Antibody edits against an Actinomycetes GAF domain-containing protein

Target, the GAF domain-containing protein: MTRPELSVARAFADLADALVDDFDLIDFLHLVAVRSQQSLGVDAVGILLADNHGGLNVVAASSEAARLLELFQLQAAEGPCLECYLSGTTVSSPDLAAEARWPRFVTHALKAGYRGVHAVPMRLHDTTIGGIDCAR

Starting antibody Fv: VH: QVQLQQSGSEMARPGASVKLPCKASGDFFTTFPIHWVKQRHGHGPEWIGNIYTVYGYTNYAEKFKNKVTLTVDRSSRTVYMHLSRLTSEDSAVYYCTRPGEYGGMEYWGQGTSLTVSS VL: DILMTQTPLSLPVSLGDQASISCRSSQNDDDEGVNQFLEWYLQRPGQSPKLLIYKVSNRASGVPDRFSGSGSGTDFTLKISRVEAEDLGIYYCFQIGEYEDTFGGGTKLEIK

Folding the sequences together gives this model.
Amino acid sequence: MTRPELSVARAFADLADALVDDFDLIDFLHLVAVRSQQSLGVDAVGILLADNHGGLNVVAASSEAARLLELFQLQAAEGPCLECYLSGTTVSSPDLAAEARWPRFVTHALKAGYRGVHAVPMRLHDTTIGGIDCAR
Amino acid sequence: QVQLQQSGSEMARPGASVKLPCKASGDFFTTFPIHWVKQRHGHGPEWIGNIYTVYGYTNYAEKFKNKVTLTVDRSSRTVYMHLSRLTSEDSAVYYCTRPGEYGGMEYWGQGTSLTVSS
Amino acid sequence: DILMTQTPLSLPVSLGDQASISCRSSQNDDDEGVNQFLEWYLQRPGQSPKLLIYKVSNRASGVPDRFSGSGSGTDFTLKISRVEAEDLGIYYCFQIGEYEDTFGGGTKLEIK
């Protein structure tokens, strides 16, 4: 279960929990997404936050390709970060070719060249407020 | 246990609209979507689209994008398929169906027979 | 758009025969696994379709082990090791795609 990408993503999620909720947070999360992608050597990092009605929104991504992956997850209403947010637990799929849970997301991700994905919940205190996706 | 209840028969005139219900028993607010399937007499089934009951997101086959709208009424635990500008080609049995936990459409309604005639 | 081509269109058999039904997807699978969400359904007269196989080779609950699915890439096969009377009907393959899902045209399994 423990992998370097998950450990770094969790550390950033915990750091974001300590920050003020405003425009500076969004800019910070964008920087986090870019730096995480570079440091982990993964192909995509996306950060999603819940709005006041519980809907997830893509607030940061390491690239436009990463943003499109996350937007597809929300459109299809299935995927690792959505499941991670709803369950409040880390969701991992290290081999998407073997994944059965999210047919549309998996098909899209495989066509986009991704082979594995991990999602870590973001929390403010005891409340899950979003998630961080890492794809490679 | 998931059960999907549909109306048995519906009649409509060409040019009209119709609203076909699919009422789910069991857990309505899941990540599993409700799918709709069209089957004309003597033909194979065609996938129409789906709707996620929690989020309201929809997907449609290209053929049906301008014919069909899927909606959900959470208070009655009912998904509706709206068909517009009906023609005789819309006469068919319409199934609602839902995936099981491990994949595949495990739960099927009994189907609604729609007849469009003058 | 995905097209699913089934062969044969009609498969006459005697009870106890082995039967084999083929399905080909038009979706390119150069990226390995993009076609893995392939399902098989049986429709008996007057009934809704019944799930037999999901994800190429997994039997649904209650489906006898005489049914088996196989295949990869664009080519998939459903086999019935010993046909019984309740197996008669029309078989459909079904491909889940990125944006839309597609049924095959059907294969009628019928008595000679």

Heavy-chain residues carry H:, light-chain residues L:, and target residues no prefix; numbering is sequential along each chain. All structures were predicted, and the binding outcomes were computed from them, not measured.

At the starting site, CDR-H2 lay against a largely nonpolar surface formed by L74, A76, A77, L82 and L86. The light chain covered F72 and the stretch from A97 to K111, where L:D101 and L:E98 formed salt bridges with R104 and K111, respectively. Each mutant was built on the best design so far, called the template.

1. H:Y55N replaced a ring resting on L82 and L86, and L:Q36E an amide hydrogen-bonded to the A97 backbone. This mutant probably bound much less strongly. No reliable pose emerged; lost nonpolar contact or an acid beside a backbone carbonyl could have been responsible.

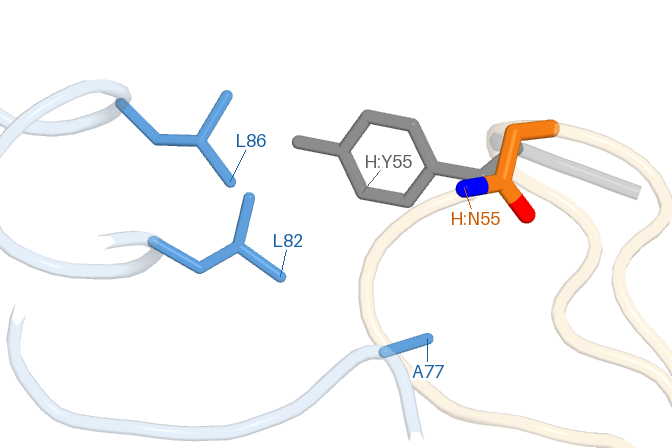
H:Y55N overlaid on the template pose near A77, L82 and L86, with the old side chain gray, the new orange and target residues blue. Each close-up shows one of several predicted models, with close polar atoms joined by dashes; the description keeps to bonds found in a majority of the models.

2. H:T31L and L:D31N changed residues that grazed L86 and the K111 region, respectively, while H:Y55K and L:Y99D removed the rings on L82/L86 and F72. The short version: likely much worse binding. The complex could not be placed confidently, but charges plausibly suited those nonpolar patches poorly.

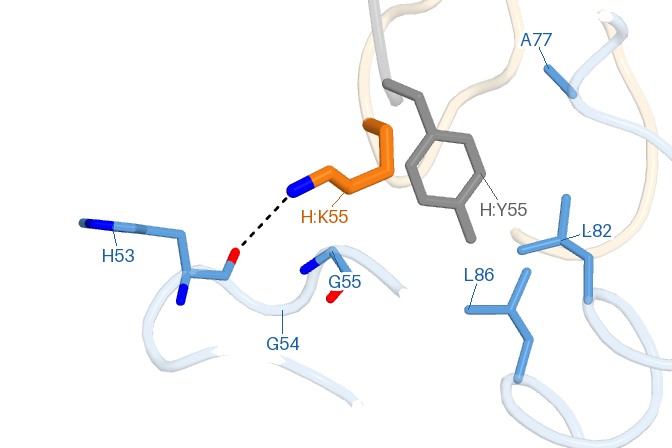
H:Y55K beside G54, G55, L82 and L86.

3. H:Y52H shrank a CDR-H2 ring that touched A76 and A77 and hydrogen-bonded to E78 and the A76 backbone. The binder with this edit was a far stronger predicted hit than the template, and replaced it. Histidine kept only the A77 contact, but H:V54 now reached L86, while H:Y55 gained Y85 and a hydrogen bond to the L82 backbone. The smaller ring apparently let its neighbors settle closer.

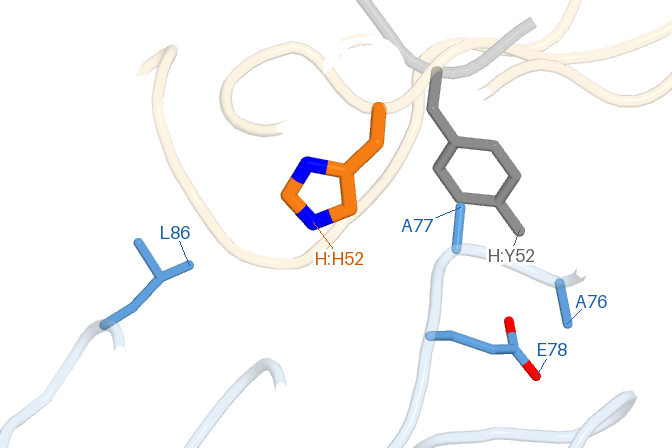
H:Y52H beside A76, A77, E78 and L86.

4. L:Y99F removed the hydroxyl from the CDR-L3 ring lying on F72. With this edit, affinity was expected to stay put, and the template was retained. Phenylalanine still met F72, suggesting that the hydroxyl contributed little.

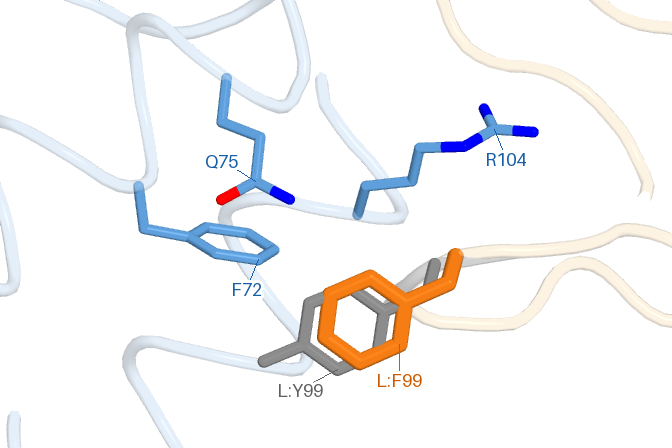
L:Y99F with F72, Q75 and R104.

5. L:K55V replaced a CDR-L2 lysine that touched A100 and hydrogen-bonded to the A97 backbone. L:E98S shortened a CDR-L3 glutamate that lay across F72 and T107, hydrogen-bonded to H108 and paired with K111. The mutant probably bound far less strongly. Its pose was uncertain, though neither short side chain seemed able to preserve those polar links.

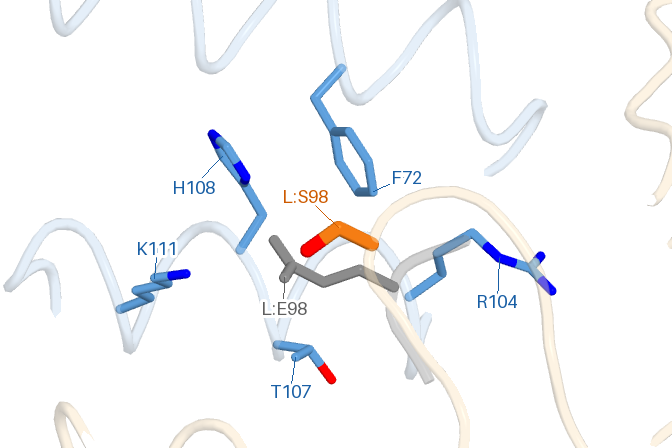
L:E98S among F72, T107, H108 and K111.

6. H:E101W in CDR-H3 and L:Q36W in CDR-L1 enlarged residues that only brushed the target, the first at R101 and the second at A97, V106 and L110. In short: likely much worse binding. No dependable pose was found; one or both indoles may have been too bulky.

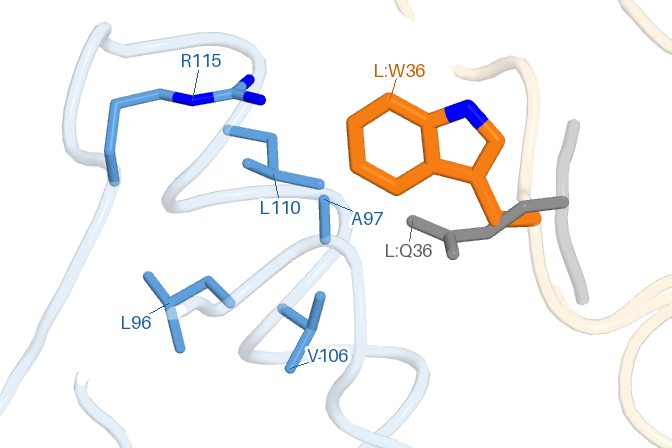
L:Q36W overlaid on the template pose near A97, V106 and L110.

7. L:Y54Q changed a framework residue with no consistent target contact. This binder was predicted to be a hit comparable to the template, which stayed. Glutamine made no lasting contact either, presumably explaining the indifference.

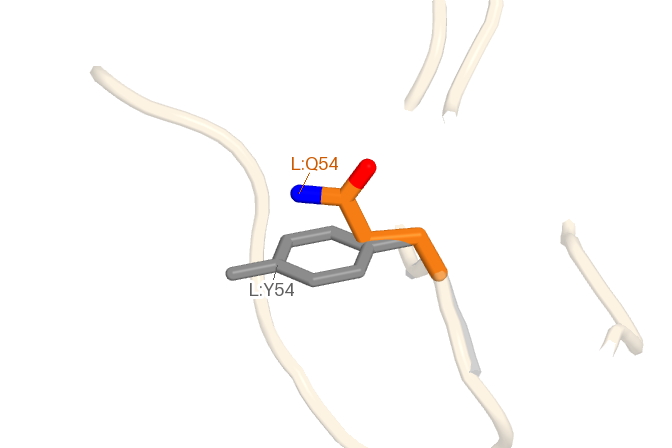
L:Y54Q, with no target residue near enough to draw.

8. H:H52V removed the ring on A77, and L:K55E reversed the charge beside A97 and A100. L:Q36F and L:E100Q altered glancing contacts around V106 and R104, respectively. With these edits, predicted affinity fell sharply. Without a trustworthy pose the cause remained open, although glutamate could not have donated lysine's hydrogen bond to A97.

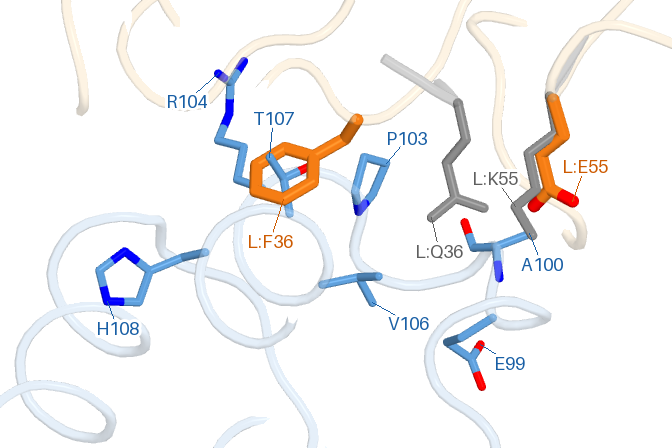
L:K55E and L:Q36F overlaid on the template pose near E99, A100, P103 and V106.

9. H:Y55N removed the ring now covering G54, G55, L82, Y85 and L86, while L:E98D shortened the acid reaching H108 and K111. This mutant probably bound much more weakly. It had no convincing pose. Asparagine likely covered too little of the patch, and aspartate may have lacked reach.

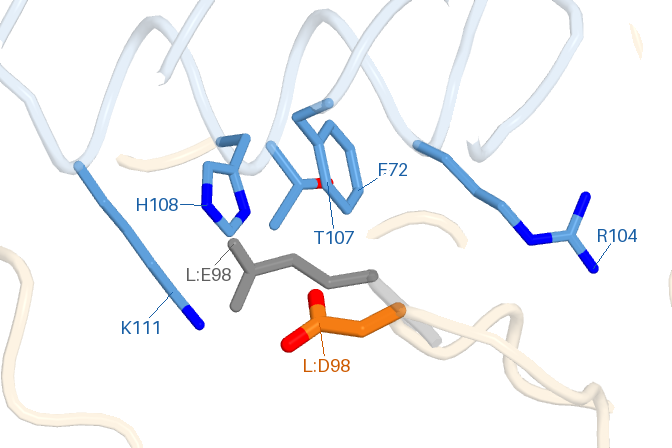
L:E98D beside F72, H108 and K111.

10. H:Y57N replaced a ring that touched L74 and A77 and hydrogen-bonded to the L56 backbone; L:E98L removed the acid paired with K111. The binder was a comparable hit in the prediction, so the template stood. Asparagine kept A77 and bonded to the L74 backbone. Leucine retained F72, T107 and H108, and its backbone bonded to R104. These contacts perhaps offset losing the salt bridge, the H:N59 bond to Q75 and the L:V34 contact with K111.

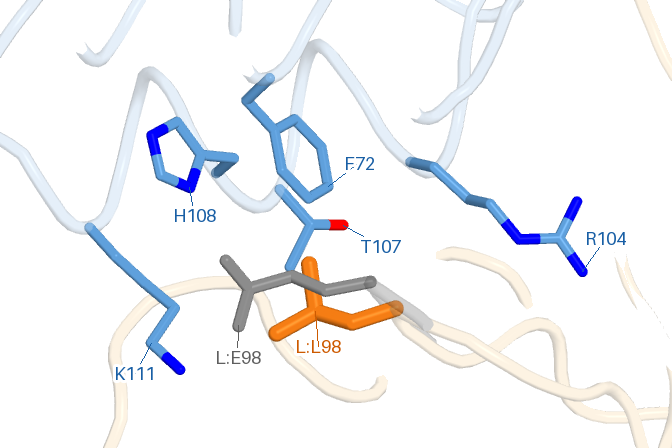
L:E98L among F72, R104, T107, H108 and K111.

11. L:D31Q and L:E98Y changed two partners of K111, L:K55V removed the lysine at A97 and A100, and L:I96V trimmed the side chain on P103. The short version: likely far worse binding. No pose was secure enough to interpret, though losing the A97 bond or crowding at L:98 might have contributed.

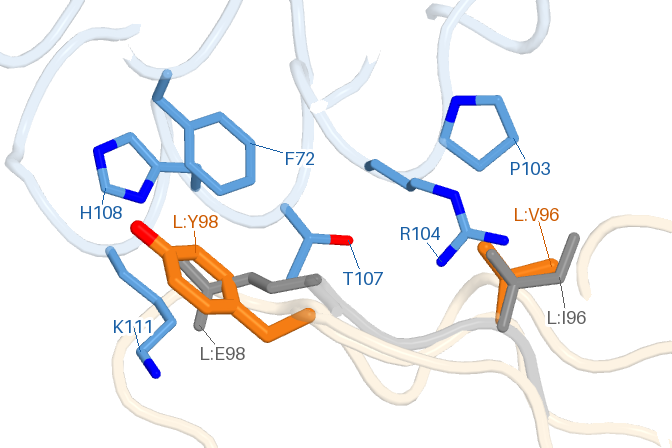
L:E98Y and L:I96V overlaid on the template pose near F72, P103, H108 and K111.

12. H:T31N changed a CDR-H1 contact with E83, H:H35D and L:E100Q altered residues skimming R104, and L:K55W replaced the lysine bonded to A97. With these edits, affinity was expected to decrease greatly. Tryptophan lay on A98 and A100 without that bond, H:N31 merely grazed L86, and H:V54 lost L86; the other two still skimmed R104. Losses on both chains may have added up.

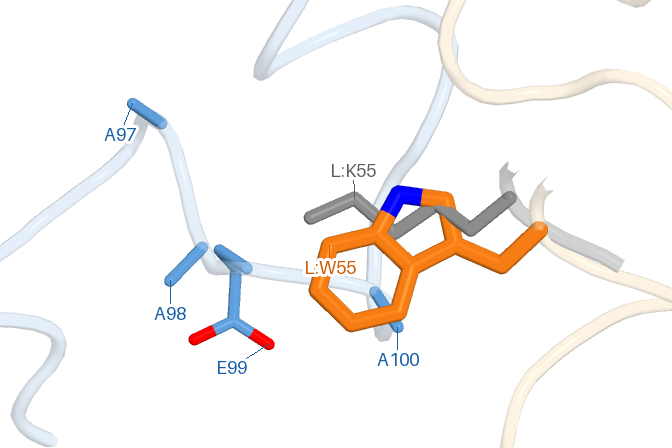
L:K55W beside A97, A98, E99 and A100.

13. L:D31K reversed the charge of a CDR-L1 residue lying against K111. This mutant probably bound about as strongly, and the template was kept. The new lysine also touched K111, suggesting that this contact depended little on charge.

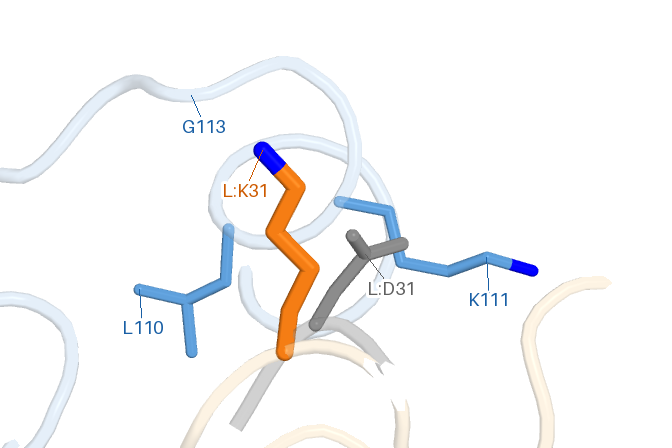
L:D31K near L110, K111 and G113.

14. H:Y55F removed the hydroxyl from the tyrosine bonded to the L82 backbone, and L:G97W enlarged a CDR-L3 glycine whose backbone bonded to R104. In short: likely better binding, and this became the template. Phenylalanine touched G55, L56, L82, Y85 and L86, whereas tryptophan only brushed R104. Both hydrogen bonds were gone, so a better nonpolar fit was plausible, but neither edit was tested alone.

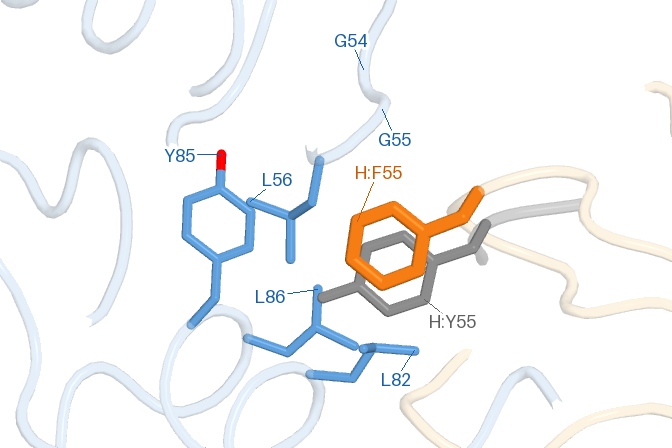
H:Y55F among G55, L56, L82, Y85 and L86.

15. H:Y57K replaced the tyrosine contacting L56, L74 and A77, and L:I96F enlarged the residue against P103 and R104. This binder was a far weaker predicted hit than the template. Its placement was unresolved; a charge near L74 or crowding near P103 could have disturbed the fit.

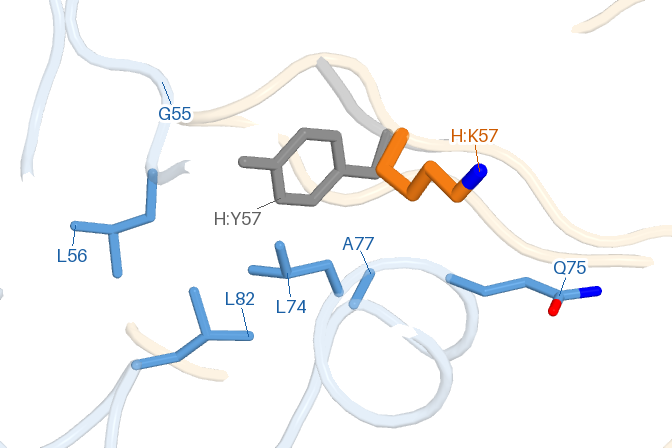
H:Y57K near L56, L74, Q75 and A77.

16. H:F32Y changed a CDR-H1 residue without stable contacts, and H:Y57I replaced the ring on L74 and A77. L:Y54Q removed a ring that by now touched A100, and L:Y99F altered the one on F72. With these edits, affinity was predicted to increase, and all were kept. Isoleucine lost the L56 hydrogen bond but lay against L74, Q75 and A77. L:F99 still met F72, while H:Y32 and L:Q54 made no persistent contact. Isoleucine's fit was one possible explanation, though its effect was not isolated.

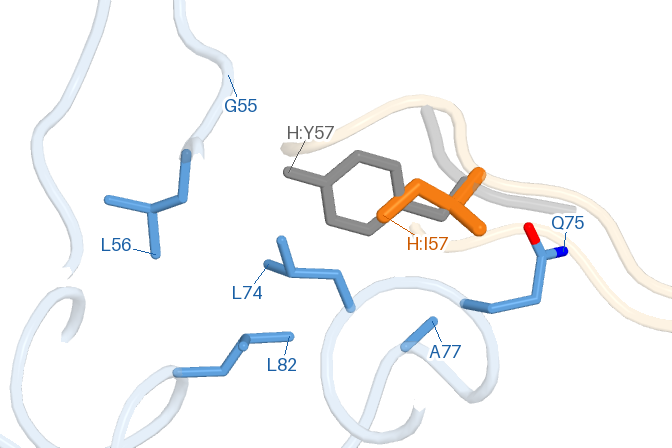
H:Y57I near L56, L74, Q75 and A77.

Mutant 16 was the best design overall, predicted to bind far better than the start, with a confidently modelled interface. It carried H:F32Y, H:Y52H, H:Y55F, H:Y57I, L:Y54Q, L:G97W and L:Y99F.

Final design: VH: QVQLQQSGSEMARPGASVKLPCKASGDFFTTYPIHWVKQRHGHGPEWIGNIHTVFGITNYAEKFKNKVTLTVDRSSRTVYMHLSRLTSEDSAVYYCTRPGEYGGMEYWGQGTSLTVSS VL: DILMTQTPLSLPVSLGDQASISCRSSQNDDDEGVNQFLEWYLQRPGQSPKLLIQKVSNRASGVPDRFSGSGSGTDFTLKISRVEAEDLGIYYCFQIWEFEDTFGGGTKLEIK

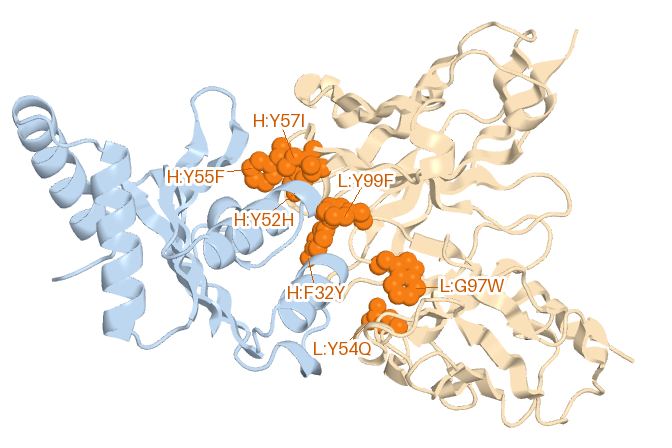
The final complex, with the target pale blue, the binder pale orange and side chains differing from the start as orange spheres.

On the heavy chain, the predictions favored a close-fitting, largely nonpolar CDR-H2. Histidine at H:52, over A77, was the only gain traced to a single edit. Around it, H:V54 and an aromatic ring at H:55 covered the patch around L86, an uncharged H:57 such as isoleucine met L74 and A77, and H:T58 and H:N59 hydrogen-bonded to Q75.

On the light chain, they favored lysine at L:55 for the A97 backbone, L:F37 and L:I96 against P103, and a ring at L:99 on F72. L:D101 kept its salt bridge to R104 but was never varied. At L:98, glutamate served and leucine was tolerated in one pairing, suggesting that shape mattered alongside charge.

The predictions disfavored mutants with asparagine or lysine at H:55, lysine at H:57, aspartate at L:99, serine, aspartate or tyrosine at L:98, or any tested replacement of L:Q36, L:K55 or L:I96. Each of those edits came with others, so they remained cautions rather than established causes.